Shaping a nanobody against a MarR family regulator

Our target is a MarR family transcriptional regulator from Prosthecochloris, or possibly one domain of it. The site we are looking at brings together helices, short stretches of strand and a loop, and it offers a mixture of hydrophobic, polar and charged side chains.

Here is the target: MTRYTIEKHVIYRFEEALDTGVVFHAHRKKAMMISVFTCMVLSLLDDTPLSPGEISYRTGIESSEVENIIEILVREHYVQACCRSDNHEN

And here is the starting binder, a nanobody of 116 residues: EVQLVESGGGLVQAGGSLRLSCAASGSIFRNNAMGWYRQAPGKQRVVVASITIRGSADYSNSVKGRFTISRDNAKNTVYLQMNSLKPEDTAVYYCWLWDESRNLYWGQGTQVTVSS

Numbering runs sequentially along each chain and follows no antibody convention. Every structure and every shift in binding here is predicted, and none is measured. Each variant is built on the best design so far, the incumbent, and compared with it. Our first incumbent is the starting nanobody, which has no reliable placement on the target.

1. We begin with Ile53Thr/Arg102Tyr, in the binder's CDR2 and CDR3, where we cannot say what the old residues touch. The pair likely leaves complex formation about unaffected, so the incumbent stays. Thr53 finds no lasting partner, while Tyr102 rests against the target's Tyr12 and hydrogen-bonds to its backbone. Either that contact is worth little, or the other change offsets it.

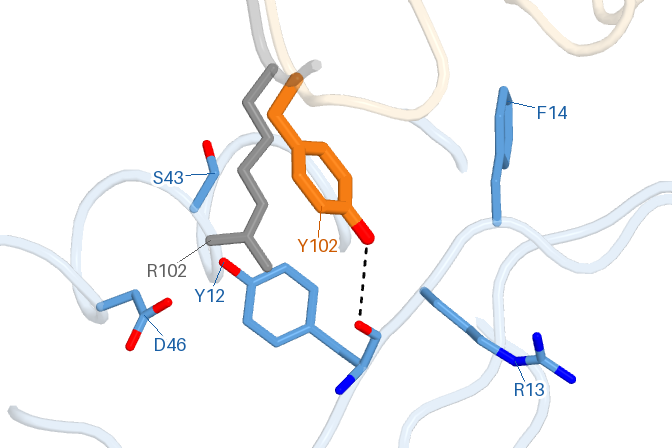
The binder's Arg102Tyr change, with the old side chain in gray, the new one in orange, and target residues including Tyr12, Phe14 and Ser43 in blue. Here and below, any dashes link polar atoms that lie close in one sampled model; only those that persist from model to model count as bonds in the text.

2. Ser50Ile/Thr52Ser/Arg102Ala alters two CDR2 residues and one in CDR3, again with no known contacts. After these changes, the binder is predicted to hold the target more loosely than the incumbent does. It still has no settled position, so there are no contacts to explain the loss.

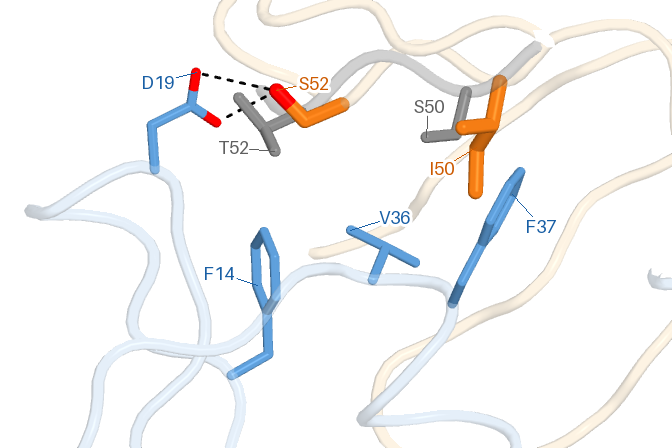
Thr52Ser and Ser50Ile, with the target's Phe14, Asp19, Val36 and Phe37.

3. Asn31Phe/Ala33Arg/Thr52Ile puts larger side chains into CDR1 and CDR2, replacing residues whose partners are unknown. So, this variant versus the incumbent: the variant is computed to bind more weakly. Its placement is uncertain too, and we cannot single out any one change.

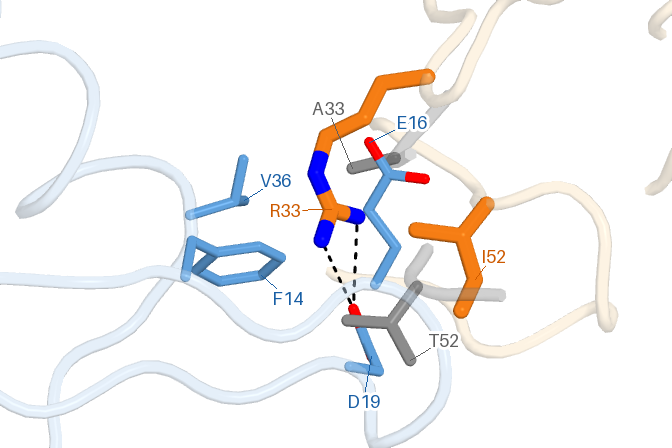
Thr52Ile and Ala33Arg, shown with target residues Phe14, Glu16, Asp19 and Val36.

4. Ser50Glu/Ser56Leu/Leu104Ile replaces two CDR2 serines and a CDR3 leucine, none with an assignable contact. The combination likely disfavors complex formation. No dependable interface emerges, and the reason stays open.

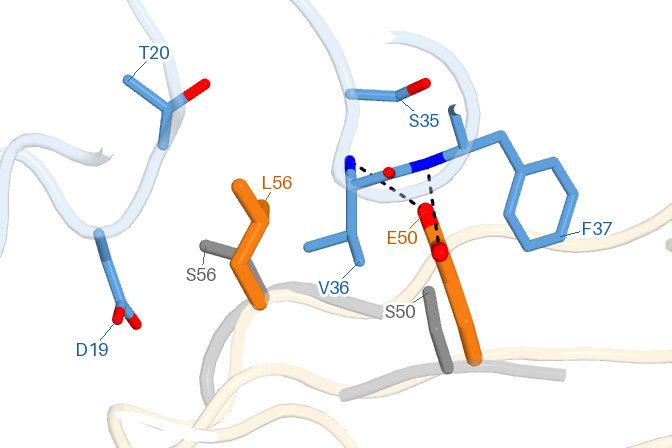
Ser50Glu and Ser56Leu, with target residues including Asp19, Val36 and Phe37.

5. Ser50Asp/Ser56Thr/Tyr59His lies wholly in CDR2, and the old contacts are again unknown. The modelled binder holds on more loosely than the incumbent, and remains unplaced. All three variants that replace Ser50 have lost ground, which may mean serine suits that position, but each carries other changes.

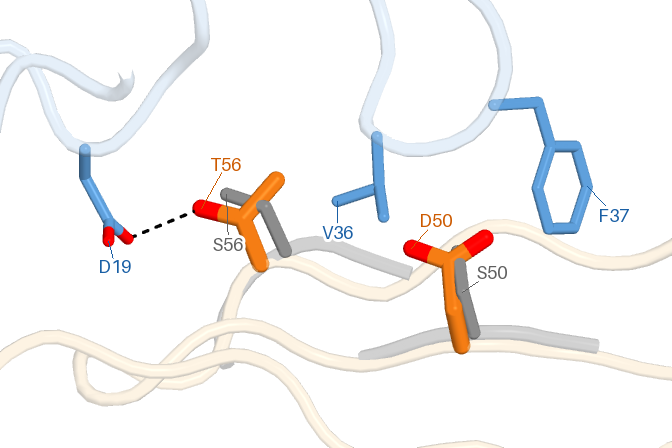
Ser50Asp and Ser56Thr, alongside the target's Asp19, Val36 and Phe37.

6. Asn31Ile/Ser56Thr/Arg102Tyr makes one change in each CDR of the still unplaced starting design. Against the incumbent, this variant is predicted to bind far more tightly, and all three changes are carried forward. Tyr102 now lies against the target's Tyr12 and Ser43 and hydrogen-bonds to the backbone of its Phe14. Thr56 hydrogen-bonds to the target's Asp19 through both side chain and backbone, while Ile31 has no steady partner.

Notice that Tyr102 and Thr56 have each appeared before, in different company, without a gain. Perhaps the binder needs both footholds at once, or perhaps their earlier companions masked a benefit.

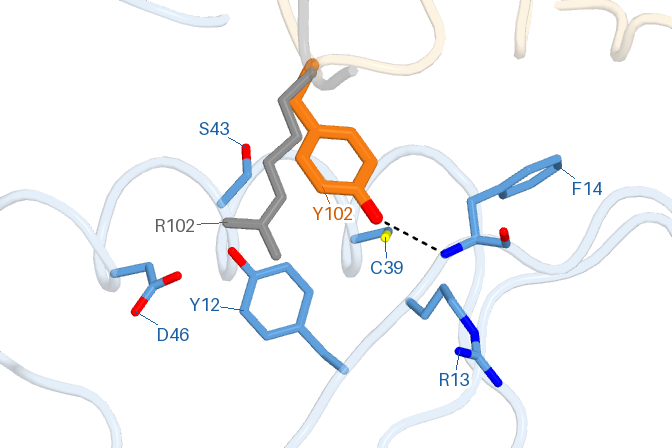
Arg102Tyr, with target residues including Tyr12, Phe14, Cys39 and Ser43.

7. Phe29Ser swaps a CDR1 ring that makes no lasting target contact for a small polar group. It likely favors complex formation, and Ser29 joins the incumbent. The serine makes no lasting contact either, so the interface does not explain the gain. An effect on the loop's shape is one possibility.

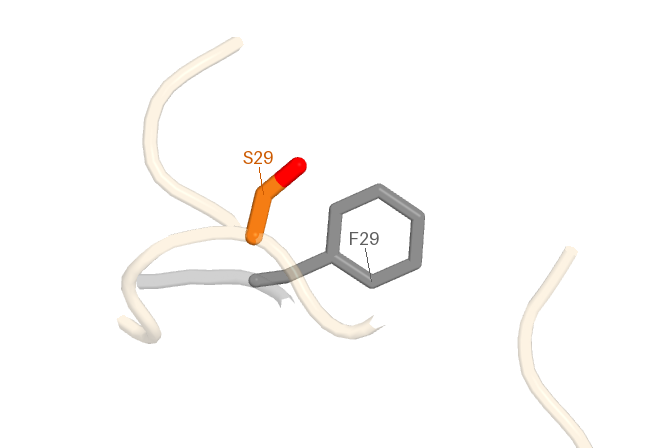
Phe29Ser, with no target residue near enough to be drawn.

8. Next comes Ile53Ser/Trp98Tyr/Tyr102Arg. In CDR2, Ile53 leans on the target's Glu16. In CDR3, Trp98 covers the target's Phe14, Val36, Cys39 and Met40, and Tyr102 meets its Tyr12, Phe14 and Ser43. After these changes, the binder is expected to hold on far more loosely than the incumbent does.

Ser53 only grazes the target. Tyr98 hydrogen-bonds to the target's Ser43 and Cys39 backbone but loses Phe14, and Arg102 engages only its Tyr12. Elsewhere, the binder's Arg45 and Thr52 lose contacts with the target's Arg58 and Asp19, respectively. Thinner packing around the target's Phe14 is a plausible cause, though we cannot divide the blame.

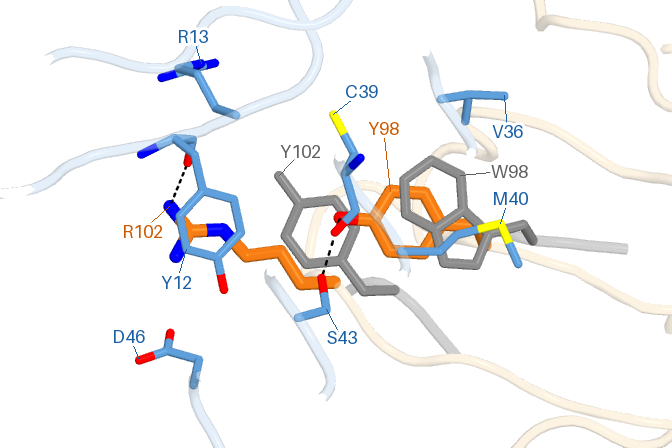
Trp98Tyr and Tyr102Arg, with target residues including Tyr12, Val36, Cys39, Met40 and Ser43.

9. Arg54Phe/Tyr102Asp replaces a CDR2 arginine lying against the target's Glu16 and Asp19, together with the CDR3 tyrosine that meets its Tyr12, Phe14 and Ser43. So, variant versus incumbent: the variant's predicted binding is far weaker. Phe54 keeps both acidic neighbors and adds a backbone hydrogen bond to Asp19, but Asp102 has no stable contact. The binder's framework Tyr37 also lets go of the target's Thr59 and Gly60. Losing the ring at 102 may be costly, as may removing a positive charge beside two carboxylates.

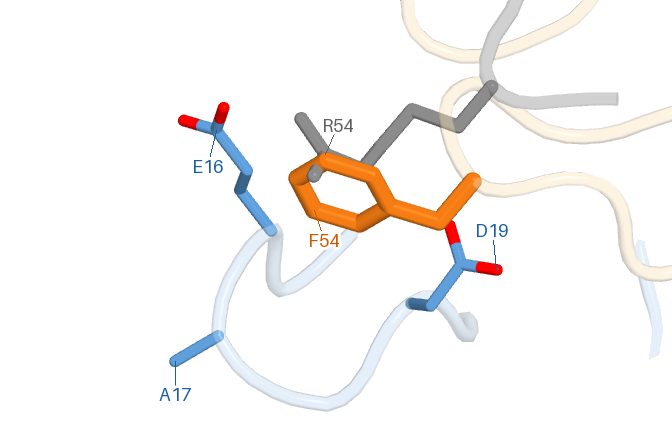
Arg54Phe, beside the target's Glu16, Ala17 and Asp19.

10. Tyr102Thr changes only that CDR3 tyrosine, the partner of the target's Tyr12, Phe14 and Ser43. It likely disfavors complex formation strongly. The binder no longer has a reliable placement. Threonine retains a hydroxyl, so we can infer that this position needs more, probably the reach and flat surface of the ring.

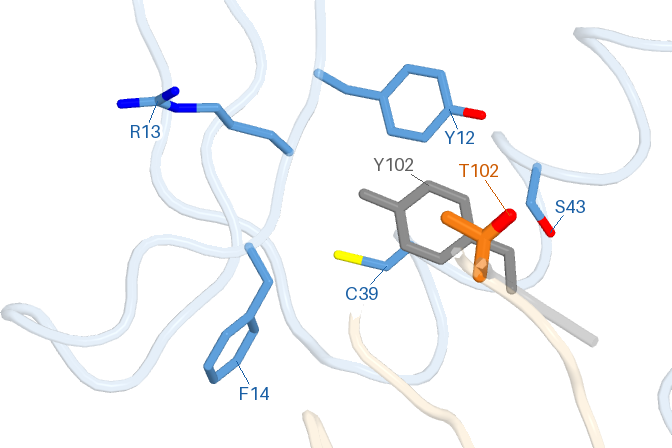
Tyr102Thr, with target residues including Tyr12, Phe14 and Ser43.

11. Now take Thr56Asn/Leu104His. Thr56, in CDR2, hydrogen-bonds to the target's Asp19, and Leu104, in CDR3, brushes its Met40, Arg58 and Thr59. With this pair, the binder's computed hold is looser than the incumbent's. Asn56 only skims Asp19, and His104 only skims Met40. The binder's Asp58 gains contact with the target's Phe37, but binder residues Arg45, Ser50 and Ile53 each lose an interaction. The missing hydrogen bond at 56 is a reasonable suspect, although the histidine may contribute.

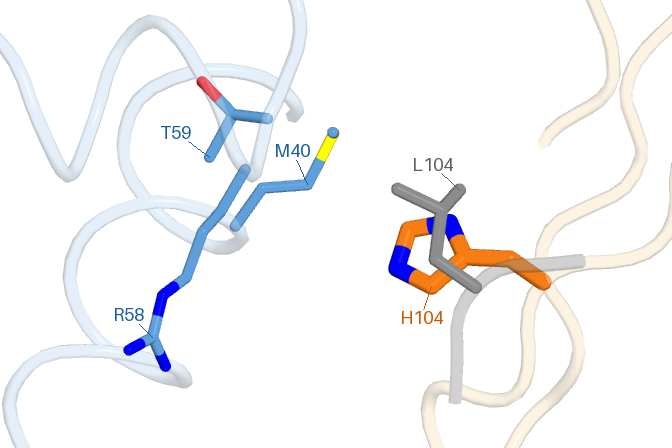
Leu104His, with the target's Met40, Arg58 and Thr59.

12. Trp98Tyr now comes alone, at the CDR3 position spanning the target's Phe14, Val36, Cys39 and Met40. Set against the incumbent, the variant is predicted to bind far more weakly. Tyr98 again loses Phe14, keeps the other neighbors, and hydrogen-bonds to the target's Ser43 and Cys39 backbone. The binder's Trp96 comes away from the target's Phe37, and its Tyr37 from the target's Gly60. This hydrophobic patch seems to need the broad indole, and new hydrogen bonds, including one from the binder's Arg54 backbone, apparently do not compensate.

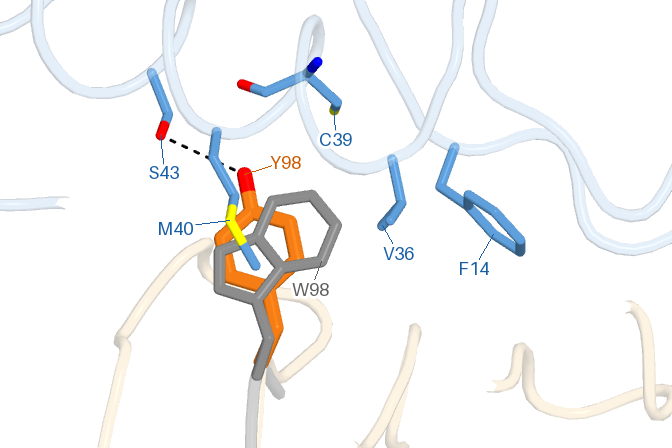
Trp98Tyr, among target residues Phe14, Val36, Cys39, Met40 and Ser43.

13. Arg30Phe/Asn32Leu/Ala33Leu makes CDR1 more hydrophobic. Arg30 forms a salt bridge with the target's Glu16, while Asn32 and Ala33 touch its Phe14 and Val36, respectively. Together the changes likely disfavor complex formation by a wide margin. The binder's position becomes uncertain. Removing the salt bridge or crowding the surface with leucines could each be responsible.

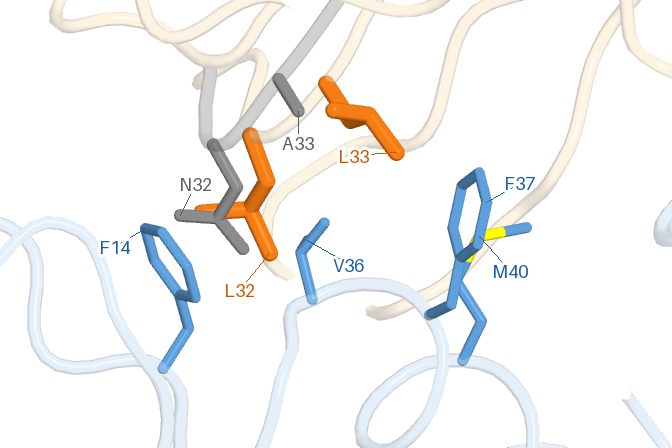
Ala33Leu and Asn32Leu, with the target's Phe14, Val36, Phe37 and Met40.

14. Tyr102Glu puts a flexible acid where the CDR3 ring meets the target's Tyr12, Phe14 and Ser43. Afterward, the modelled binder holds on far more loosely than the incumbent does, and no trustworthy arrangement remains. Glutamate reaches farther than threonine, yet neither substitutes for tyrosine, which suggests that the aromatic ring itself matters.

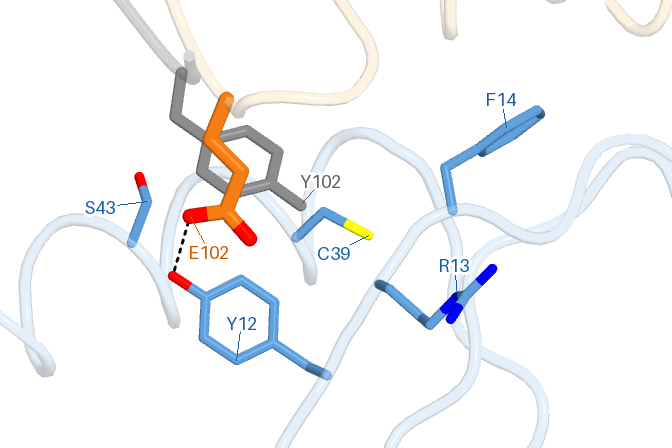
Tyr102Glu, shown with the target's Tyr12, Arg13, Phe14, Cys39 and Ser43.

15. Ala57Thr/Asp58Ser alters two neighbors in CDR2. Ala57 has no steady partner, and Asp58 just brushes the target's Phe37. So, this variant versus the incumbent: the variant is expected to bind more tightly, and both changes are kept.

The new residues touch no more than the old ones did. However, the backbones of the binder's Arg54 and Thr56 gain hydrogen bonds to the target's Asp19, while the binder's Ala33 loses contact with the target's Val36. The pair may help the loop settle, or removing a negative charge may ease the approach to an acidic patch.

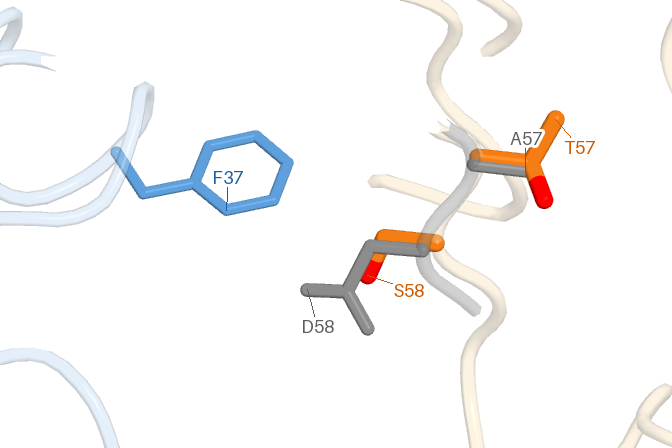
Asp58Ser and Ala57Thr, with the target's Phe37.

16. Consider Ile53Leu/Arg54Met/Trp96Tyr. In CDR2, Ile53 touches the target's Glu16, and Arg54 makes packing contacts and hydrogen bonds with its Glu16 and Asp19. In CDR3, Trp96 lies against the target's Phe37 and Met40. These changes likely disfavor complex formation heavily, and the binder cannot be placed with confidence. The swaps look mild, but they alter branching, remove a charge and shrink a ring, all at contact positions, and any of these might matter.

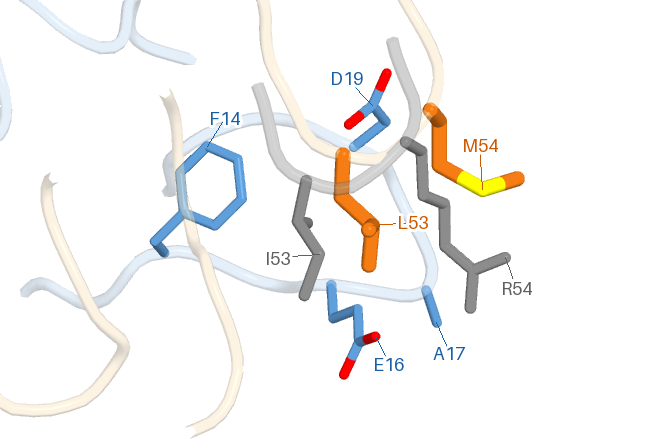
Arg54Met and Ile53Leu, with target residues Phe14, Glu16, Ala17 and Asp19.

17. Asn103Arg adds a positive charge at a CDR3 position with no persistent target contact. After this change, the binder is predicted to hold the target more tightly than the incumbent does, and Arg103 is kept. It has no persistent contact either, so the gain has no direct explanation at the interface.

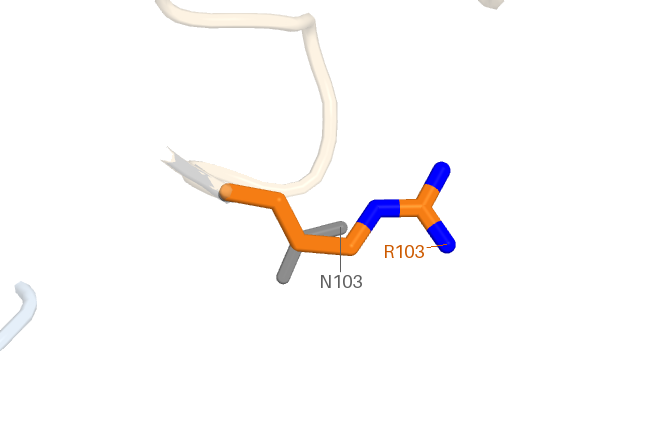
Asn103Arg, with no target residue close enough to appear.

That variant is the best overall. It carries Phe29Ser/Asn31Ile/Ser56Thr/Ala57Thr/Asp58Ser/Arg102Tyr/Asn103Arg, has a confidently modelled interface, and is predicted to bind far more tightly than the starting nanobody.

Here is its sequence: EVQLVESGGGLVQAGGSLRLSCAASGSISRINAMGWYRQAPGKQRVVVASITIRGTTSYSNSVKGRFTISRDNAKNTVYLQMNSLKPEDTAVYYCWLWDESYRLYWGQGTQVTVSS

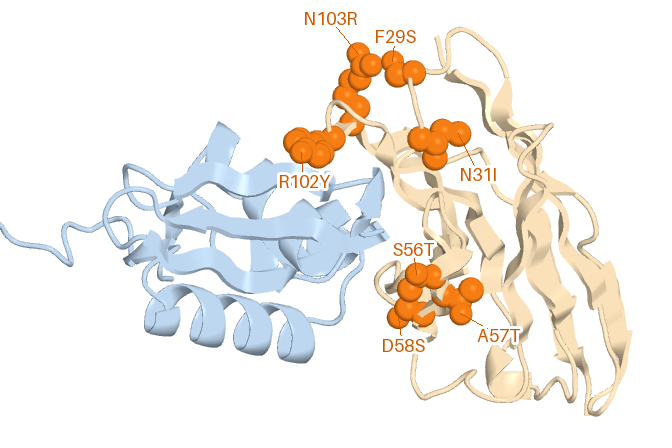
The whole final complex, with the target in pale blue, the binder in pale orange, and side chains that differ from the start as orange spheres.

So what does this target want from a binder? Most clearly, the predictions favor large aromatic side chains in CDR3. Tryptophan at 98 covers the target's Phe14, Val36, Cys39 and Met40, and tyrosine at 102 meets its Tyr12, Ser43 and Phe14 backbone. Single changes support both choices. The binder's Trp96, against the target's Phe37 and Met40, fits the pattern but is never tested alone.

Around the target's acidic Glu16 and Asp19, the predictions favor positive charges and hydrogen-bond donors: the binder's Arg30, Arg54, Thr52 and Thr56, with Ile53 packing alongside and Asn32 against the target's Phe14. That evidence comes from combined changes, so it is less sharp. The framework also takes part, with the binder's Tyr37, Gln44, Arg45 and Val47 lining the target from Ser56 to Gly60, although none of these is varied. With little or no direct contact, the binder's Ser29, Arg103 and the Thr57/Ser58 pair are favored too.

The predictions argue against shrinking the binder's Trp98 to tyrosine, even in exchange for hydrogen bonds, and against small or acidic side chains at 102. More tentatively, they argue against adding bulk at binder positions 32 and 33, replacing Ser50, or giving up the arginines that face the target's acidic patch.